User: The target is the HTH-type transcriptional regulator SarZ from Staphylococcus epidermidis.

Target sequence: MYVENSYLSKQLCFLFYVSSKEIIKKYTDYLKEYGLTYTGYIVLMAIEDDEKLNIKKLGERVFLDSGTLTPLLKKLEKKNYVIRTREEQDERNLQISLTERGKDIQNVLSDISQSVFNEFNITQEETQNLVEDLQNFVTKNFDKTVEK

Starting minibinder sequence: SRLEYLKYEARKTRDWQVFMNLIYQALKEFKESEDFEEIVKELKEIIKEYEERVRKAKERIKKQ

A model of the two together, with the target as the first chain:
């Protein structure tokens, strides 16, 4: 239960902090049986079926730098979920794509959000409104395609 | 069209929450359409496709 009359309970940034922390904790519990961290799951789910993309593009999509991405991708490759294709043995030119096993595991993992959202007291309308507001906030403030 | 966009995105997504949000959007936006009963039938088919895709993927993963 929230503490009533707490200034902090009305602070937007604290609400983001609590929401992110608690949601990631729940995903982590459901992802254990697949040997995935939350960030590994996000990276895996961000790759589309027939897509090849480099590490820079993937990092932009998931808001992660290459230093964080590289070890995650190595783990996913070891699980045979992704293929890393080199061009002239230069890691900066690596192309990432899904294997057939990667496509199947994406479909299996598609229900993780159902398990997480079943623990929430939220309607579809409230979810839609939050998605719209949060997408707008993220795009306006964190979209790396916007130059200063 | 807007309906075809929503149906395409729903068929493409690999996440239940995103999928259900797209289904909800289609129901909400087209509830006053003359075609609403047919739209509901199409959305039910898309839901069945989603469920079957997940079920088959689970079976393939278990067999490996």

Reply: Every structure and binding outcome discussed here is computed by a prediction model rather than measured.

User: What do W16→L and M20→Q do to the starting binder?

Reply: Together they are predicted to impair binding, so the start remains the working design. Leucine keeps the backbone hydrogen bond to target S110 but loses the one to S113. Binder Q20 bonds to target Q114, where methionine only grazed Q124, while binder Q17 loses its contacts with target S113, F117 and T127. That disturbance may be the cost, though neither substitution is isolated.

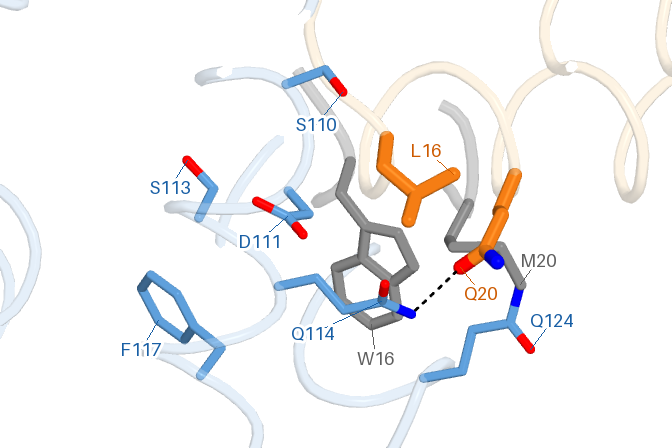
W16→L and M20→Q near S110, S113, Q114 and Q124, with old side chains gray, new ones orange and target residues blue. These views use one predicted model apiece and draw its polar contacts as dashes; the text counts only contacts that most of the models share.

User: What about W16→Y?

Reply: This mutant ranks lower. Tyrosine still rests against target Q114, but the backbone bond to S113 goes, and binder Y24 loses contact with target E125 and Q128. The smaller ring may seat the helix differently.

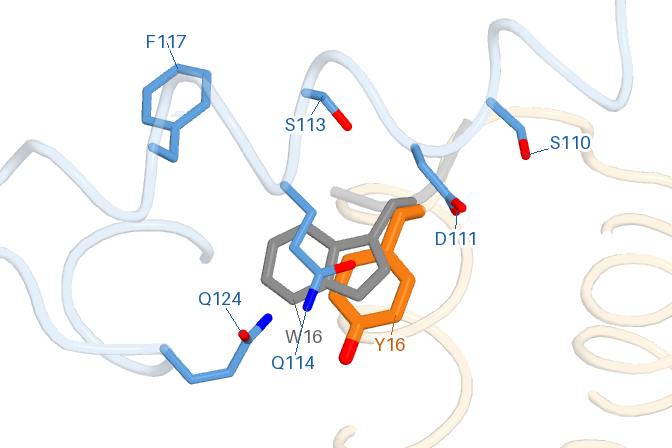
W16→Y beside target S110, S113 and Q114.

User: And D15→T, in the loop just before that helix?

Reply: It is predicted to be harmless, but brings no gain and is not kept. Aspartate hydrogen-bonds to target S113, whereas threonine only brushes M45 and S110, suggesting that the bond is dispensable.

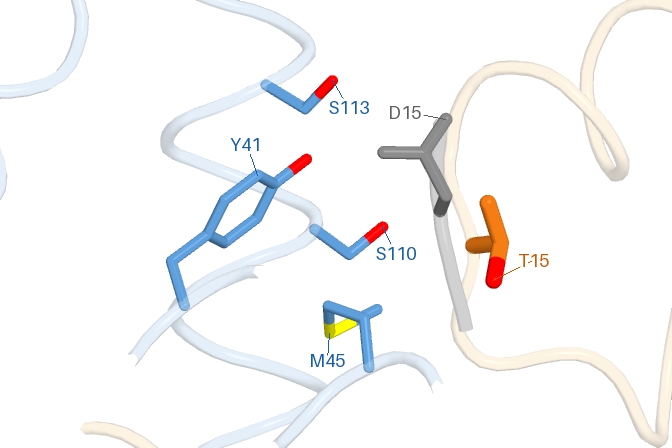
D15→T near target M45, S110 and S113.

User: How does I23→A with Y50→F fare?

Reply: The pair is predicted to diminish binding sharply. Phenylalanine still leans on target S110 but lacks the hydroxyl that bonded to S110 and D111. Binder position 23 has no lasting target contact either way, although shrinking it could loosen the fold. Either substitution might be responsible.

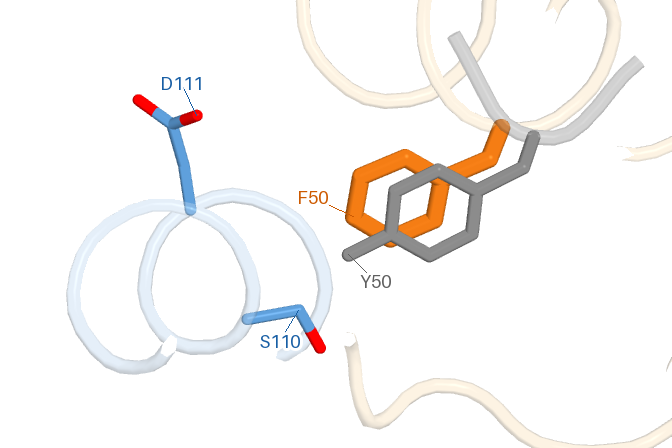
Y50→F beside target S110 and D111.

User: What happens with D15→N and Q25→L?

Reply: They are predicted to improve binding, and both enter the working design. Binder position 15 trades its bond to target S113 for packing against M45, and position 25 lets go of target Q128. Binder R14 and W16 gain packing on target K103 and S110, respectively. A neutral amide may settle the loop better, but the credit cannot be divided.

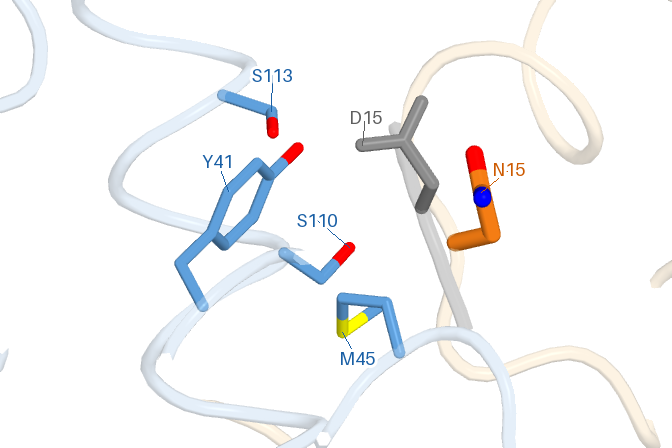
D15→N near target Y41, M45 and S113.

User: And K58→V with I61→Q, on the third helix?

Reply: That combination is predicted to be harmful. Valine still touches target D111 but cannot form lysine's salt bridge. Glutamine keeps isoleucine's contacts with target Y34 and I105 and adds V108, but loses R101 and D104. Both the missing charge and a polar amide among hydrophobic side chains are plausible costs.

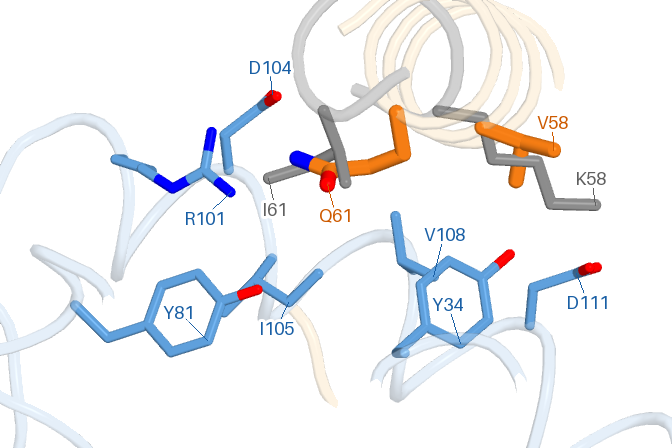
K58→V and I61→Q with target Y34, I105, V108 and D111.

User: What does W16→S do?

Reply: It ranks far lower than the working design. Serine makes hydrogen bonds to target S110, D111, S113 and Q114, but gives up tryptophan's packing on S110, S113 and Q114. Extra polar bonds apparently cannot replace a broad ring lying against this target helix.

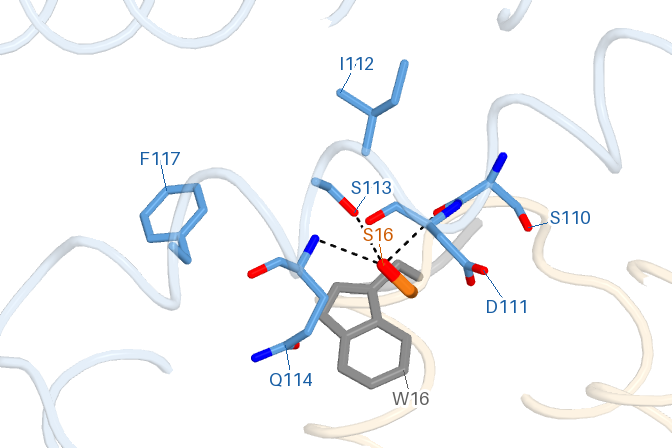
W16→S beside target S110, D111, S113 and Q114.

User: How about M20→A?

Reply: It is predicted to boost binding and joins the working design. Methionine and alanine both merely skim target Q124, so the contacts do not explain the gain. Alanine favors helices, and may remove flexible bulk that contributes little here.

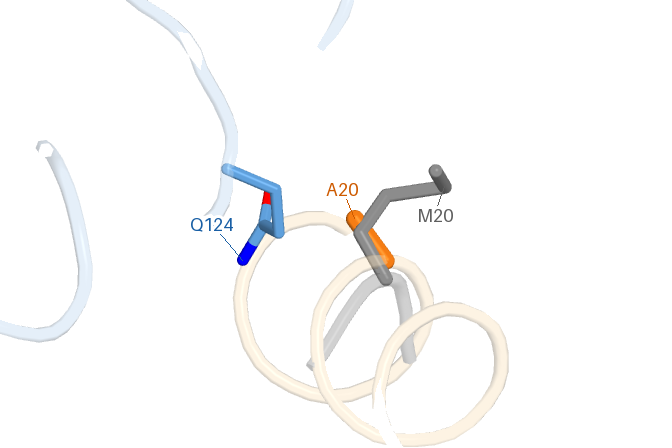
M20→A near target Q124.

User: What comes of R14→Y with V54→N?

Reply: This mutant is predicted to impair binding severely. Arginine forms a salt bridge with target D49, bonds to Q106 and lies along K103, Q106 and N107. Tyrosine loses the salt bridge and bonds instead to the backbone of target M45 and I47. Binder N54 retains valine's contact with target D111 and adds a hydrogen bond to it. The lost charge pair is a likely cause, though not isolated here.

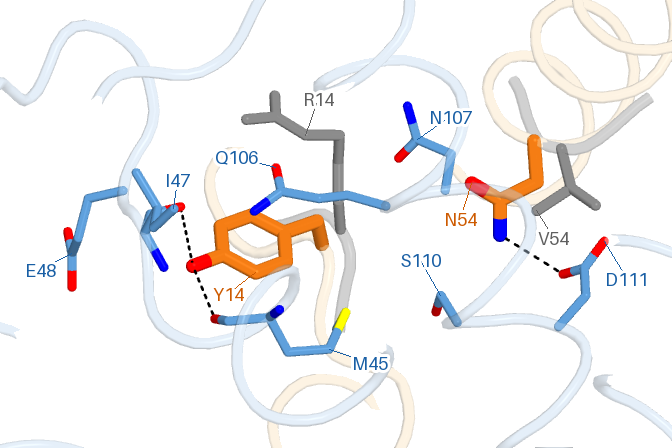
R14→Y and V54→N with target M45, I47, Q106 and D111.

User: And F30→G?

Reply: It ranks about level, and the working design keeps F30. Neither residue steadily contacts the target, which may explain why so drastic a change in size barely registers.

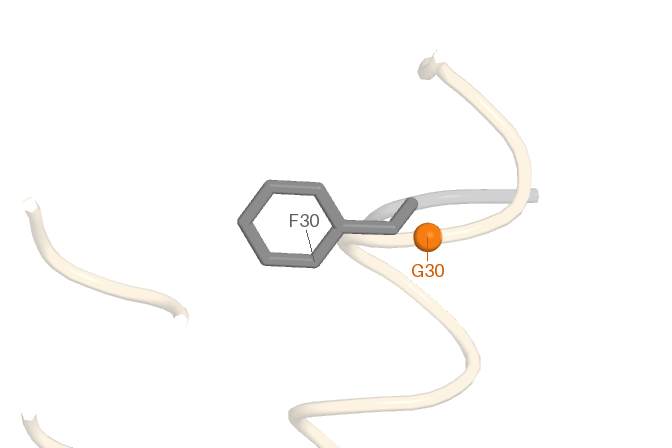
F30→G, with no target residue close enough to draw.

User: What is the effect of R14→G?

Reply: It is predicted to be very harmful. Glycine removes the side chain that reached target D49, K103, Q106 and N107, and the binder can no longer be placed reliably. This suggests that its R14 is an anchor.

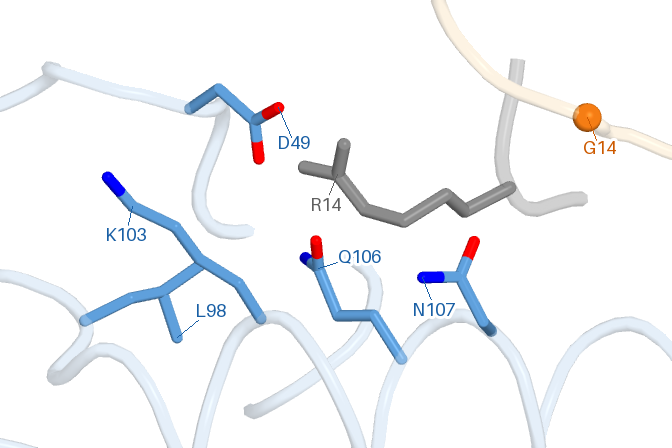
R14→G with target D49, K103, Q106 and N107.

User: How do R14→K and R53→S do together?

Reply: They rank far lower. Lysine preserves the salt bridge to target D49 and the bond to Q106, and binder position 53 only grazes target N107 before and after. However, binder N15, W16 and Q17 lose contacts with target M45, S110 and S113, respectively. Arginine's flat, branched tip may position this stretch in a way lysine cannot, but R53→S could also contribute.

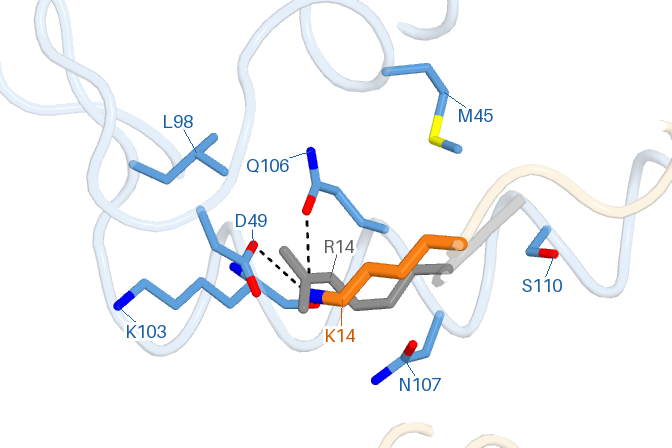
R14→K near target D49, K103, Q106 and S110.

User: What about W16→Q?

Reply: It is predicted to diminish binding greatly. No dependable bound arrangement emerges, so there are no new contacts to describe. As with serine, a smaller polar side chain probably cannot cover target S110, S113 and Q114 as tryptophan does.

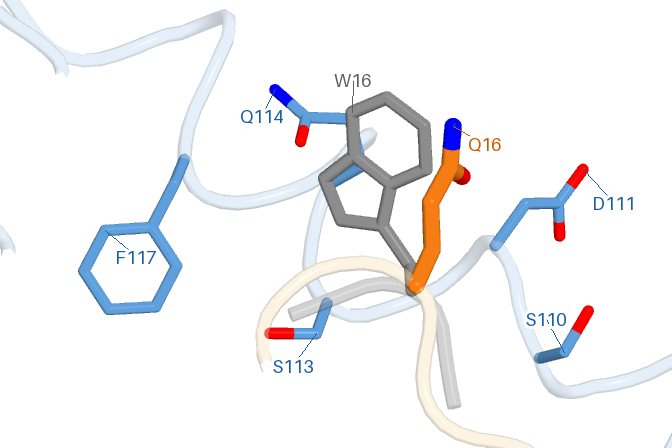
W16→Q with target S110, S113 and Q114.

User: And A26→V?

Reply: It is predicted to be slightly helpful and is carried into the working design. Neither residue holds a contact with the target, so the interface offers no explanation. Valine might fill space within the binder a little better.

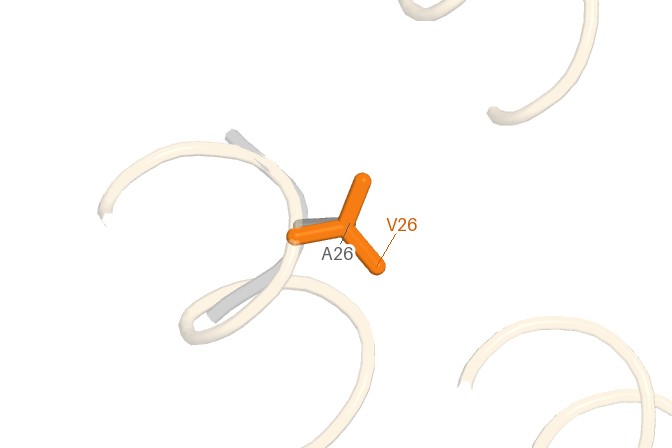
A26→V, with no target residue near enough to show.

User: How does Q17→M fare?

Reply: This mutant ranks much lower. Methionine keeps the packing against target F117 but loses glutamine's hydrogen bond to S113, and binder N15 slips off target M45. The site seems to need a polar tip as well as a chain long enough to pack.

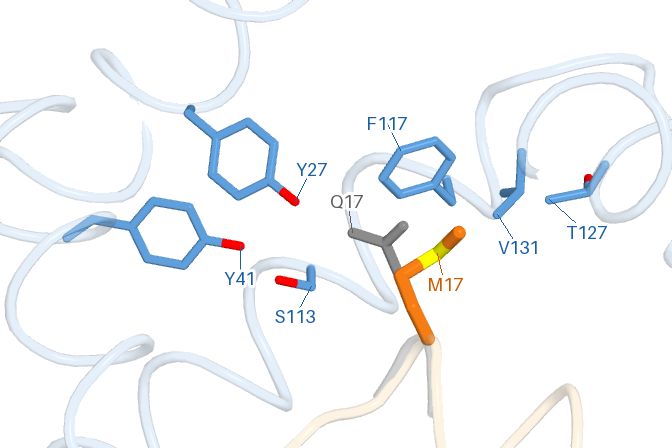
Q17→M among target Y27, S113, F117 and T127.

User: What does W16→Y do in the current working design?

Reply: It is again predicted to impair binding. This time tyrosine retains tryptophan's contacts with target S110, S113 and Q114 and even adds F117, so the contacts leave the drop unexplained. Tryptophan's larger ring may simply fit more closely.

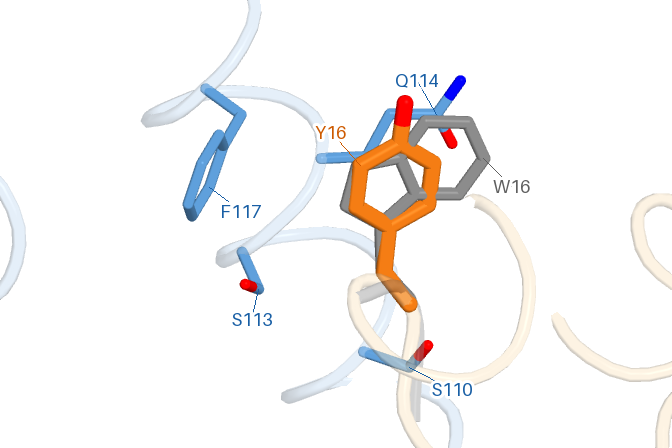
W16→Y beside target S110, S113, Q114 and F117.

User: What about N15→D with R55→K?

Reply: The pair is predicted to be harmful. Aspartate leaves target M45 and regains its bond to S113, while binder R14 loses contacts with target K103 and Q106. Binder position 55 has no persistent target contact with either side chain, making the loop change the likelier cause.

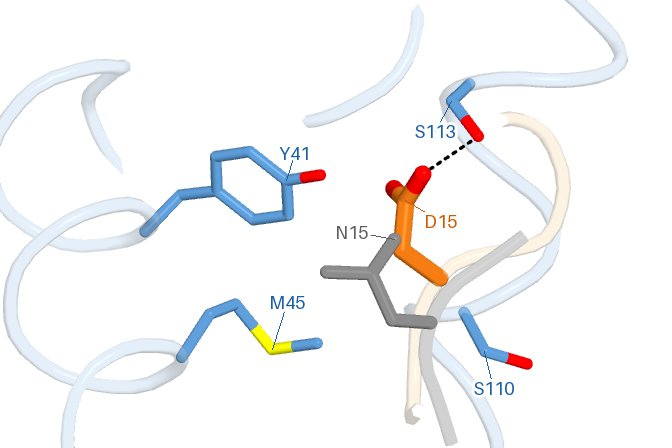
N15→D near target M45, S110 and S113.

User: And R14→Y alone?

Reply: It is predicted to diminish binding steeply. Tyrosine again turns to target M45 and forfeits the salt bridge with D49. The substitution therefore causes a large predicted loss even without V54→N.

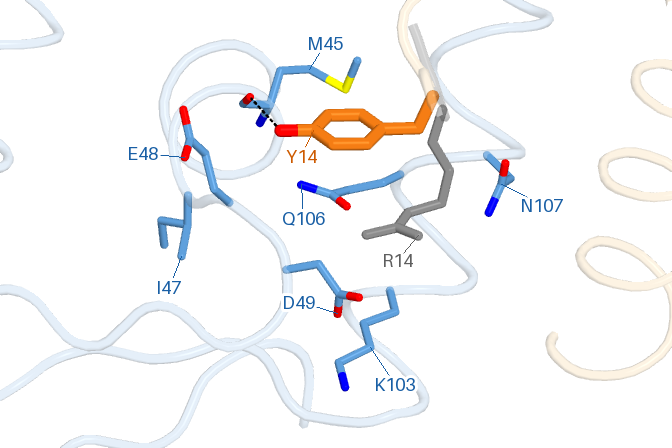
R14→Y with target M45, D49 and Q106.

User: How does N15→D do alongside V40→I?

Reply: It ranks lower, leaving the working design unchanged. Binder position 40 stays out of steady contact, while aspartate again swaps target M45 for S113 and binder R14 loses target K103 and Q106. The same shift with different companion substitutions points to asparagine as the better fit, without strictly isolating it.

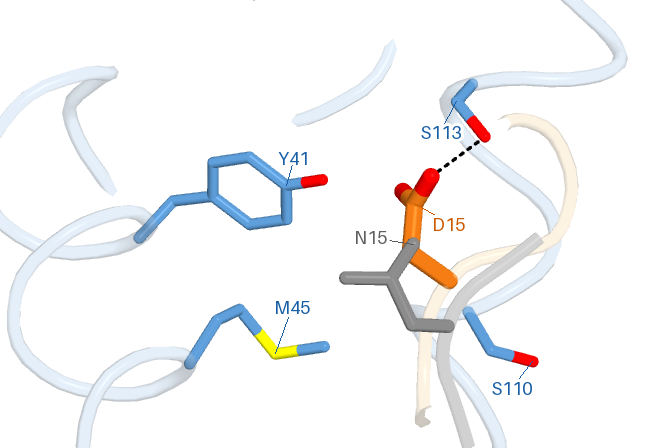
N15→D beside target Y41, M45 and S113.

User: Which design comes out best overall?

Reply: The one carrying D15→N, M20→A, Q25→L and A26→V. It ranks far higher than the start, and its interface is predicted with confidence.

Final sequence: SRLEYLKYEARKTRNWQVFANLIYLVLKEFKESEDFEEIVKELKEIIKEYEERVRKAKERIKKQ

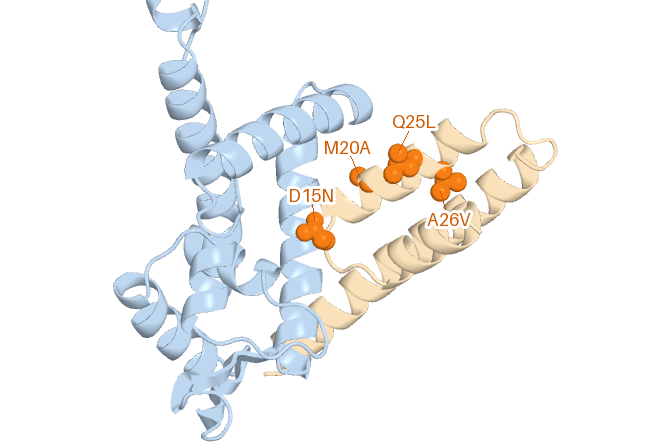
The final complex, with the target pale blue, the binder pale orange and side chains that differ from the start as orange spheres.

User: What does this target want from a binder?

Reply: The predictions favor an interface anchored on binder positions 14 to 17. That means arginine at 14 to pair with target D49 and lie along K103, Q106 and N107, probably neutral asparagine at 15 against target M45, tryptophan at 16 across target S110, S113 and Q114, and glutamine at 17 to bond with target S113 while touching F117.

On the binder's third helix, where the evidence comes from paired substitutions, they favor a tyrosine hydroxyl at 50 for target S110, a positive charge at 58 for target D111, and a hydrophobic side chain at 61 for target Y34 and I105. Positions with little or no target contact leave room for gains, with alanine preferred at 20 and valine slightly preferred at 26.

The predictions argue against replacing binder R14, shrinking W16, removing the polar tip of Q17 or returning to aspartate at 15, even when the change adds new hydrogen bonds.